A helical minibinder against a fasciclin domain-containing protein from Elioraea

The starting design was a 65-residue minibinder of three helices, set against a largely charged surface of helices and loops on a fasciclin domain-containing protein from Elioraea. All structures and binding outcomes here came from a structure prediction model, and none was measured experimentally.

Target sequence: MTTRRFVLFGSAGLVLAACGGAATTERAAPAPAYRDLATVLASDADLERFVDAMNRTEADQMLRSAGVYTVFAPTDSGWGGIPASQREALFPANAPADPVRGRALVSAHVVEGRHPLSEFEGRTVRLVTQNGNRIVVDGTDPNRITVRSERDAGYGAGTGVVAWGASTITRADIPASNGIVHIVDRPILP

Starting binder sequence: QPESEWDRYFALPRSVRLALRREAARLVRAENRAAGGRLTRRQKRQAFYRLLIQVFRAYVARVAQ

Folding the sequences together gives this model.
């Protein structure tokens, strides 16, 4: 009885109804059509922190609306060591997420348009994120395609400020009806 | 760097996190019923994350005993 398998997928960690309310009750994903970006992200068990950040900042609404996007989604294990101010913006102990700073952080992971992995292979590509900042996708090493914020310390700066560093694309070209997801091993900061 | 409450939540096994989320979702449905079914999607989302941290705190208190 596979059709009764999981009414809640949004499902356990992926039950969209549990995370976002009534409009996200379970829908079977049709085989020929891709699910939207928000649903694709929510269905991945390794992206719970990023999905919570999207929902807390209401950035998930952008990914369900008109528009086509590419999302660089960090895995749960990659959130270690983020600066306290950015952690507080997303996960404050006693308050809702900071709507300005938190949304800016999440929107730094979203780029307008479809940007497949092949666009980056053999080259360095600059993209403008939804928070207005630039990221640099460095595809010059075919075994390690990385993404880094242009505002990261040490990228072009050369001072004694400690850099956050690059994020590596570990799984690419995950399709969605309104875009593409690339999995990265850590958040893109700042 | 002090570990946040949310970091401690994500250190729980996934099965435990899912159970806490189910309980938070149940509590959101109860709050919506008490509101006559009038909570917006945004209000339900905000309630969910408020209730999730409360459910997590209750879990931690229970396990510490």
């Amino acid at each position: 009885m596979t059709t009764r398998r999981f009414v809640l997928f949004g499902s356990a960690g992926l039950v969209l109804a549990a995370c976002g309310g009534a409009a996200t009750t379970e829908r079977a994903a049709p085989a020929p059509a891709y699910r939207d970006l928000a649903t694709v992200l929510a269905s991945d068990a390794d992206l719970e922190r990023f999905v919570d950040a999207m929902n807390r900042t209401e950035a998930d609404q952008m990914l369900r609306s008109a528009g086509v996007y590419t999302v660089f989604a960090p895995t749960d294990s990659g959130w270690g060591g983020i600066p306290a101010s950015q952690r507080e913006a997303l996960f404050p102990a006693n308050a809702p997420a900071d709507p300005v700073r938190g949304r800016a952080l999440v929107s730094a992971h979203v780029v307008e348009g479809r940007h497949p992995l092949s666009e980056f292979e053999g080259r360095t590509v600059r993209l403008v994120t939804q928070n207005g900042n630039r990221i640099v996708v460095d595809g010059t090493d075919p075994n390690r395609i990385t993404v880094r914020s242009e505002r990261d310390a040490g990228y072009g700066a050369g001072t004694g400020v400690v850099a956050w560093g690059a994020s590596t694309i570990t799984r690419a070209d995950i399709p969605a009806s309104n875009g593409i997801v690339h999995i990265v091993d850590r958040p893109i900061l700042p | 760097q002090p570990e946040s409450e949310w970091d401690r939540y994500f250190a729980l096994p996934r099965s435990v996190r899912l159970a806490l989320r189910r309980e938070a979702a149940r509590l959101v449905r109860a709050e919506n019923r008490a509101a006559g079914g009038r909570l917006t999607r945004r209000q339900k989302r905000q309630a969910f994350y408020r209730l999730l941290i409360q459910v997590f705190r209750a879990y931690v208190a229970r396990v510490a005993q």

On the binder's first helix, W6 lay against target R56 and F91, D7 formed salt bridges with target R49 and R87, and F10 rested on target E48 and R49. From the second helix, R14 touched target A45, while R17 and R21 paired with target E48 and D52, respectively. On the third, R42 and R45 paired with target E58 and D60, Y49 sat among target D52, N55 and R56, and R57 hydrogen-bonded to target N94. Binder R41 lay near a like charge, target R64.

The first design carried V60A, at a third-helix position where the valine made no steady contact with the target. Predicted binding was far stronger, and this became the current lead. The alanine made no steady contact either, although the pose shifted. A smaller side chain that favors helix may have changed how the binder settled, but the contacts did not explain the gain.

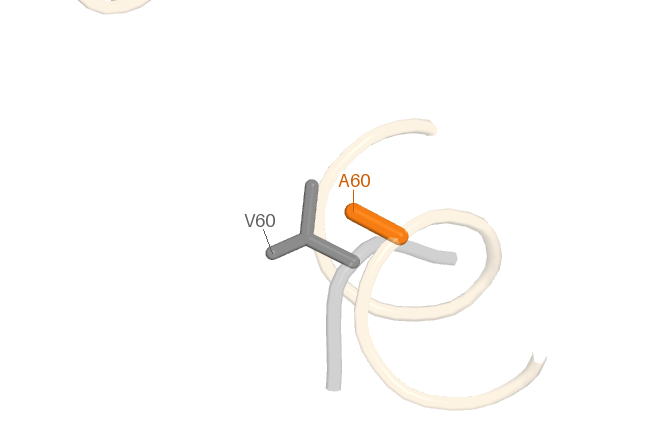
Binder mutation V60A, with the old side chain gray and the new one orange; target residues, blue in the close-ups, are too distant to appear here. Dashes in these pictures mark polar contacts in a single prediction; the discussion ignores those that don't recur across predictions.

Q1H changed the binder's N-terminal glutamine, which had rested against target A84. This design scored far below the current lead. The histidine found no lasting partner, and the binder moved. Perhaps the flexible glutamine fitted that edge of the site better than a ring could, though the drop was large for so modest a contact.

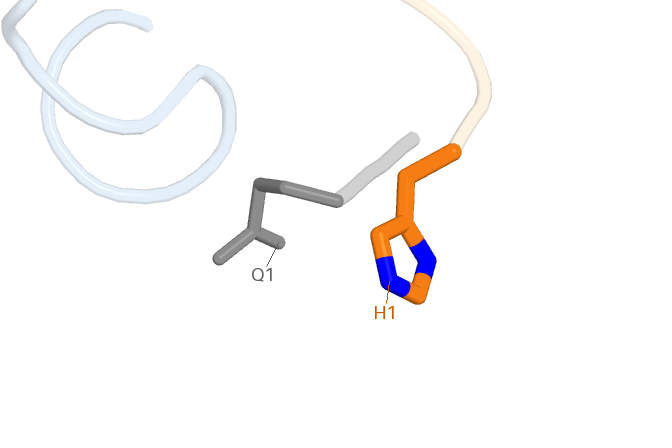
Q1H, with the old binder superimposed on the new pose and no target residue near enough to draw.

Next door, P2Y replaced a binder proline that only grazed target A84. Predicted binding was essentially unchanged, and the proline stayed. In the shifted pose the tyrosine had no steady contact, suggesting that the proline's light touch had mattered little.

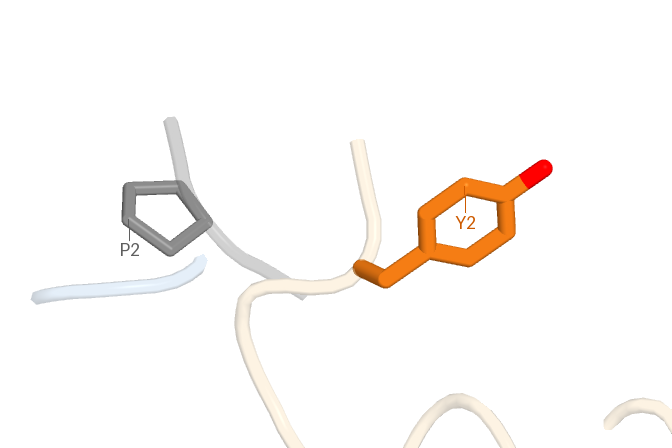
P2Y, with the old binder overlaid on the new pose and no target residue within drawing range.

F10Y added a hydroxyl to the first-helix ring that lay on target E48 and R49. By the model, this design was more likely to bind, and it became the current lead, carrying F10Y/V60A. The tyrosine preserved the packing and added a hydrogen bond to target D52. As the pose adjusted, binder W6 also gained a hydrogen bond to the backbone of target P92. Tyrosine probably suited the spot because its ring could cover the aliphatic parts of the charged side chains while its hydroxyl reached a carboxylate.

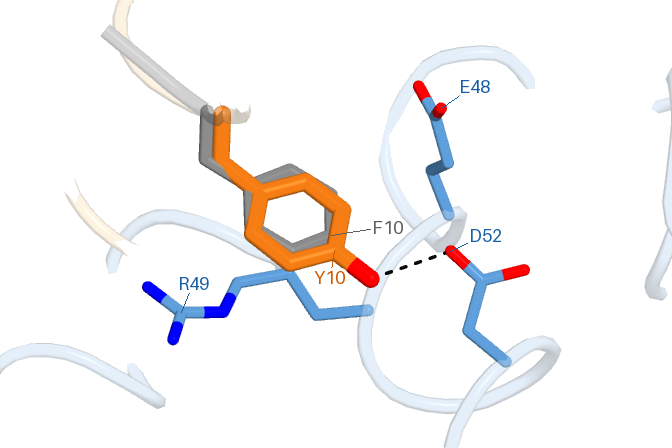
F10Y beside target E48, R49 and D52, with the old binder superimposed on the new pose.

Y9K/N32Q/F48V altered all three helices. Binder Y9 had hydrogen-bonded to target E48, N32 had no regular partner, and F48 had brushed target V15. Predicted binding was much weaker, and the mutations were dropped. The model could not place this binder with confidence, so there were no new contacts to interpret. Removing two aromatic side chains may have disturbed the binder's own packing as well as the interface, but no single mutation could be blamed.

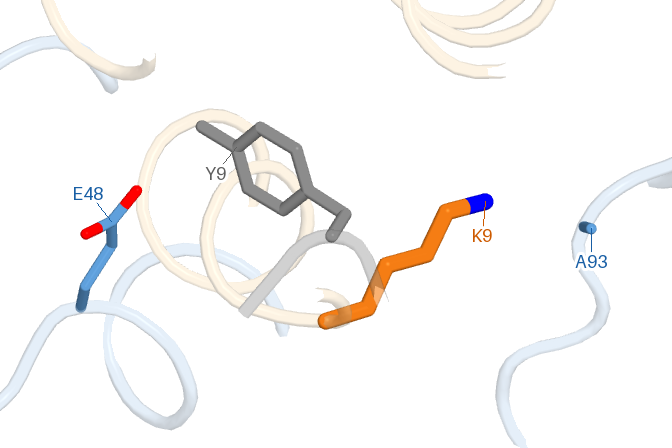
Y9K near target E48 and A93, with the variant placed on the earlier design's pose.

V55L lengthened a third-helix side chain that had no persistent contact with the target. The design scored about level with the current lead and was not kept. The leucine likewise held no contact, and a shift in pose took binder I53 off target A93, apparently at little cost.

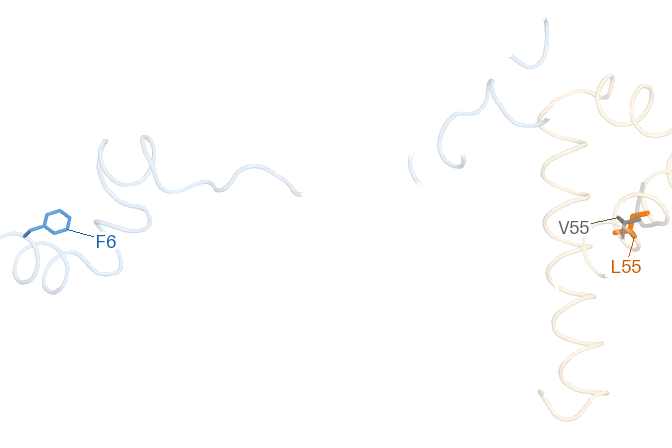
V55L, shown with target F6.

In V28I/F48A/A58G, binder V28 and A58 had no steady target contacts to lose, and F48 had only its glancing one with target V15. The combination scored below the current lead. None of the new residues engaged the target. In the altered pose, binder W6 and Y10 met target F91 and the backbone of binder P2 hydrogen-bonded to target R87, but binder W6 and I53 left target A93, and binder R17 lost its packing against target E48. Glycine may have loosened the third helix, or the missing phenylalanine may have supported the fold; the design did not separate these possibilities.

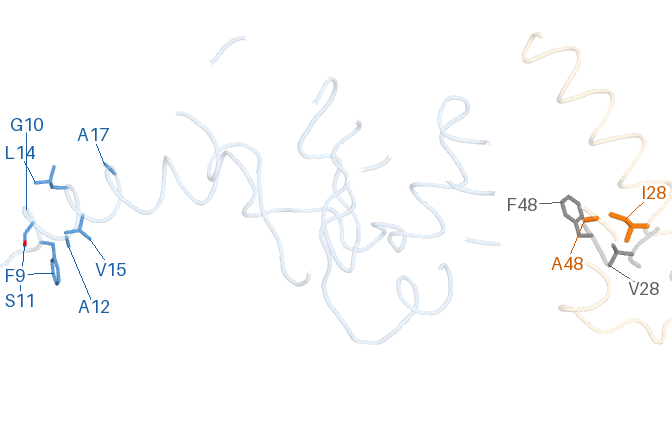
V28I and F48A, with target residues including F9, L14, V15 and A17.

R62N removed a positive charge near the binder's C terminus, where the arginine had no stable target partner. It made no appreciable difference to predicted binding, and the current lead stood. The pose moved, but the asparagine was just as unengaged, consistent with a position outside the working interface.

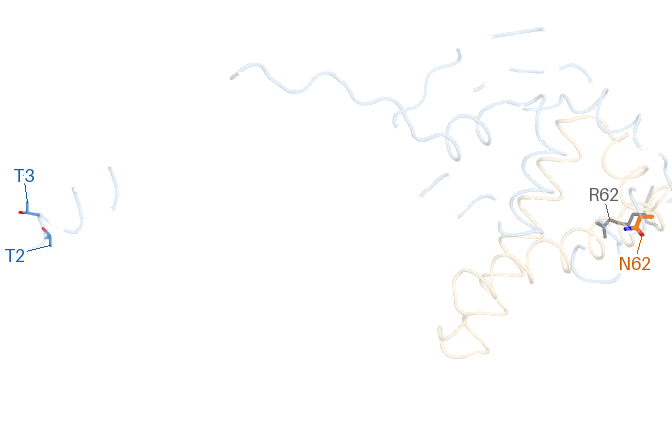
R62N, shown with target T2 and T3.

V28K/R57K/R62L combined two positions lacking steady target contacts with binder R57, the hydrogen-bond partner of target N94. The model rated it about as likely to bind as the current lead, and it was not carried forward. Binder K57 kept the bond to target N94, suggesting that either basic side chain could donate it, while K28 and L62 made no lasting contact. Binder W6 and Y10 settled against target F91 as W6 and I53 left target A93. The same exchange had occurred with V28I/F48A/A58G, so it was probably not enough to explain that design's decline.

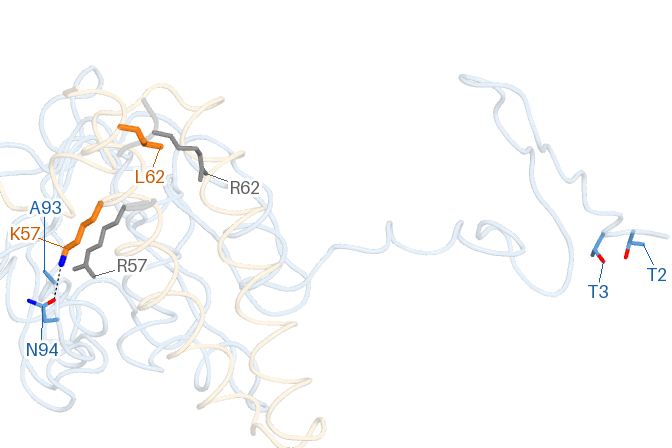
R57K and R62L, with target T2, T3, A93 and N94.

R17Y put an aromatic ring in place of the second-helix arginine that both lay against target E48 and formed a salt bridge with it. The result was far less likely to bind, by the model, and the arginine was retained. No reliable pose emerged. Because this was a single mutation, the loss pointed directly to position 17, where the acidic patch around target E48 and D52 probably called for a long, positively charged side chain.

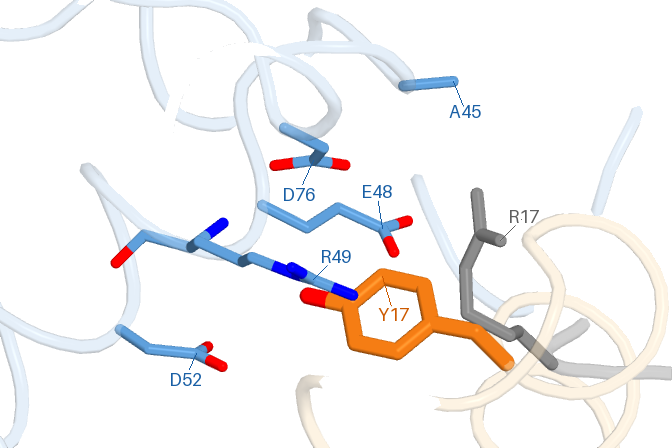
R17Y, with target A45, E48, R49, D52 and D76.

K44Y also exchanged a basic residue for tyrosine, at a third-helix position with no steady target contact. Predicted binding stayed about where it was, and so did the current lead. Although the pose shifted, the tyrosine picked up no consistent partner, so neither the charge nor the ring seemed to contribute much there.

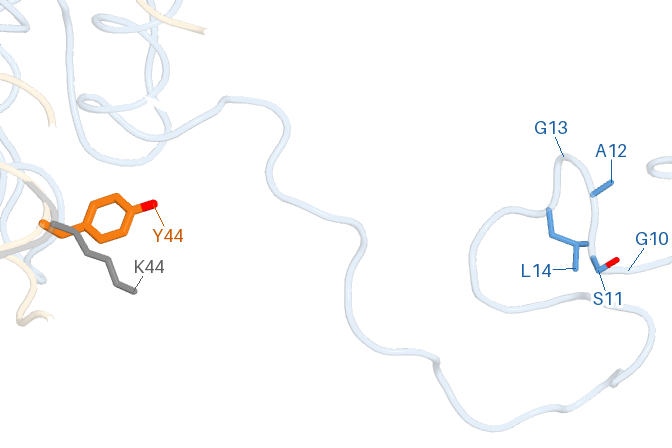
K44Y, with the target stretch from G10 to L14.

S4T/R42S/R45K changed both ends of the interface. Binder S4 had just reached target E88, and R42 had lain against target E58 in a salt bridge. Binder R45 had touched target N55 and paired with D60, while sitting close to the positive charge of target R64. Predicted binding was stronger, and all three mutations joined F10Y/V60A in the current lead.

Binder T4 now rested on target A84 and E88, and S42 hydrogen-bonded to target E58. Binder K45 lay against target N55 and D60 and bridged to both E58 and D60, without the close approach to target R64. In the new pose, binder Q46 hydrogen-bonded to target E58 and the backbone of R56, and binder E5 met target A93. Binder Y9 lost its bond to target E48, which was evidently dispensable here. Shorter side chains may have let the third helix fit the acidic patch more closely, but the credit belonged to the set as a whole.

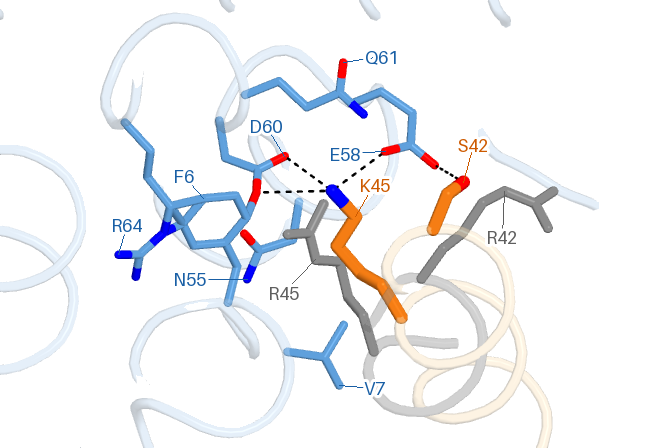
R45K and R42S, with target residues including N55, E58, D60, Q61 and R64.

E5F replaced the first-helix glutamate that had come to lie against target A93. Predicted binding weakened, and the mutation was left behind. The phenylalanine still touched target A93, but the pose shifted, and neighboring binder W6 lost both its packing there and its hydrogen bond to the backbone of target P92. The bulky ring probably displaced the tryptophan from that loop.

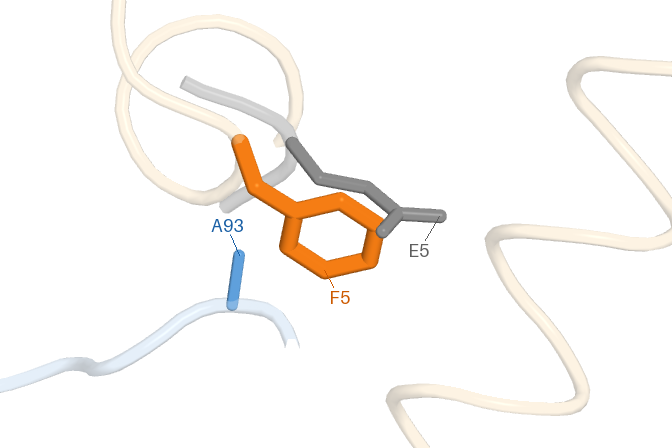
E5F beside target A93.

Q1D/A25L/R41L changed binder Q1, by then hydrogen-bonded to the backbone of target A84, along with A25, which had no steady contact, and R41, which lay near target R64. This design scored on a par with the current lead and was not adopted. Binder D1 kept the backbone bond, nestled against target P83 and A84, and formed a salt bridge with target R87. Neither leucine engaged the target, and the like-charge pairing at position 41 disappeared, while binder K45 lost its packing against target D60. The apparent gains were either minor or offset by other effects.

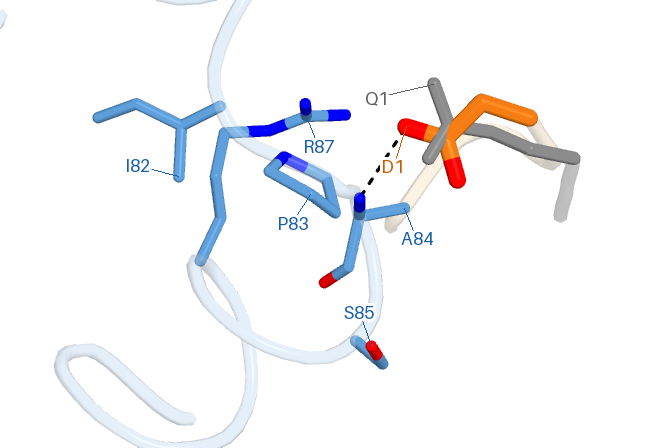
Q1D, with target I82, P83, A84, S85 and R87.

Y10Q/K45H/I53V replaced three interface residues. Binder Y10 had covered target E48 and R49 and bonded to D52, binder K45 had touched target N55 and paired with E58 and D60, and binder I53 had leaned on target A93. The design fell far below the current lead in predicted binding, and the model gave it no dependable placement. Glutamine lacks the ring's flat surface, histidine is mostly uncharged at neutral pH, and valine has less reach than isoleucine. Any or all of these could have contributed.

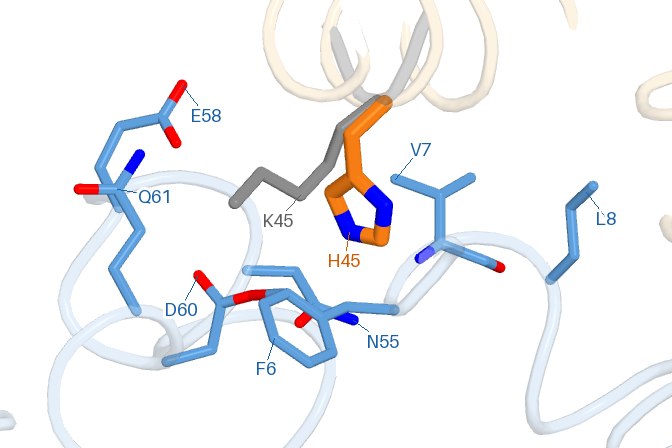
K45H near target N55, E58, D60 and Q61, with the variant placed on the earlier design's pose.

The best design overall was S4T/F10Y/R42S/R45K/V60A, with a confidently modelled interface and predicted binding far stronger than that of the start.

Final binder sequence: QPETEWDRYYALPRSVRLALRREAARLVRAENRAAGGRLTRSQKKQAFYRLLIQVFRAYAARVAQ

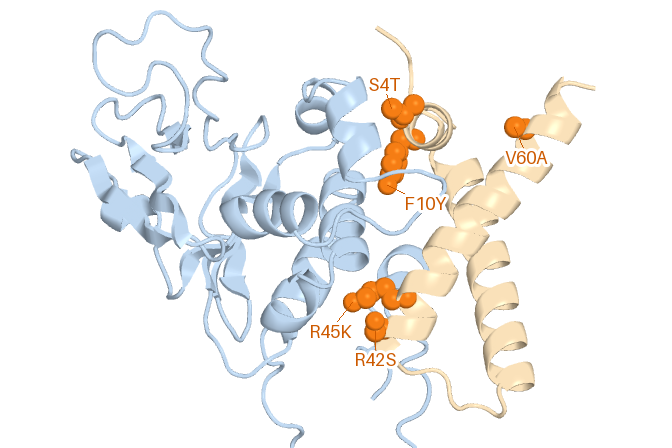
The final complex, with the target pale blue, the binder pale orange and the side chains that differ from the start shown as orange spheres.

Taken together, the predictions favored a binder that met this target's acidic residues with positive charges and hydrogen-bond donors. At target E48 and D52, that meant arginine at binder position 17 and tyrosine over phenylalanine at 10. At target E58 and D60, it meant lysine at 45 supported by serine at 42 and glutamine at 46, in a design that also had threonine at 4. Binder W6, D7, R21 and Y49 supplied aromatic packing and salt bridges in the best model, but were never varied. Position 57 reached target N94 with either arginine or lysine, and alanine was strongly preferred to valine at 60 despite making no steady contact.

The predictions disfavored tyrosine at binder position 17, histidine at 1 and phenylalanine at 5, as well as the combinations that shrank F48 or removed Y10 and K45 together. Single substitutions at 2, 44, 55 and 62, where side chains scarcely engaged the target, offered no predicted benefit.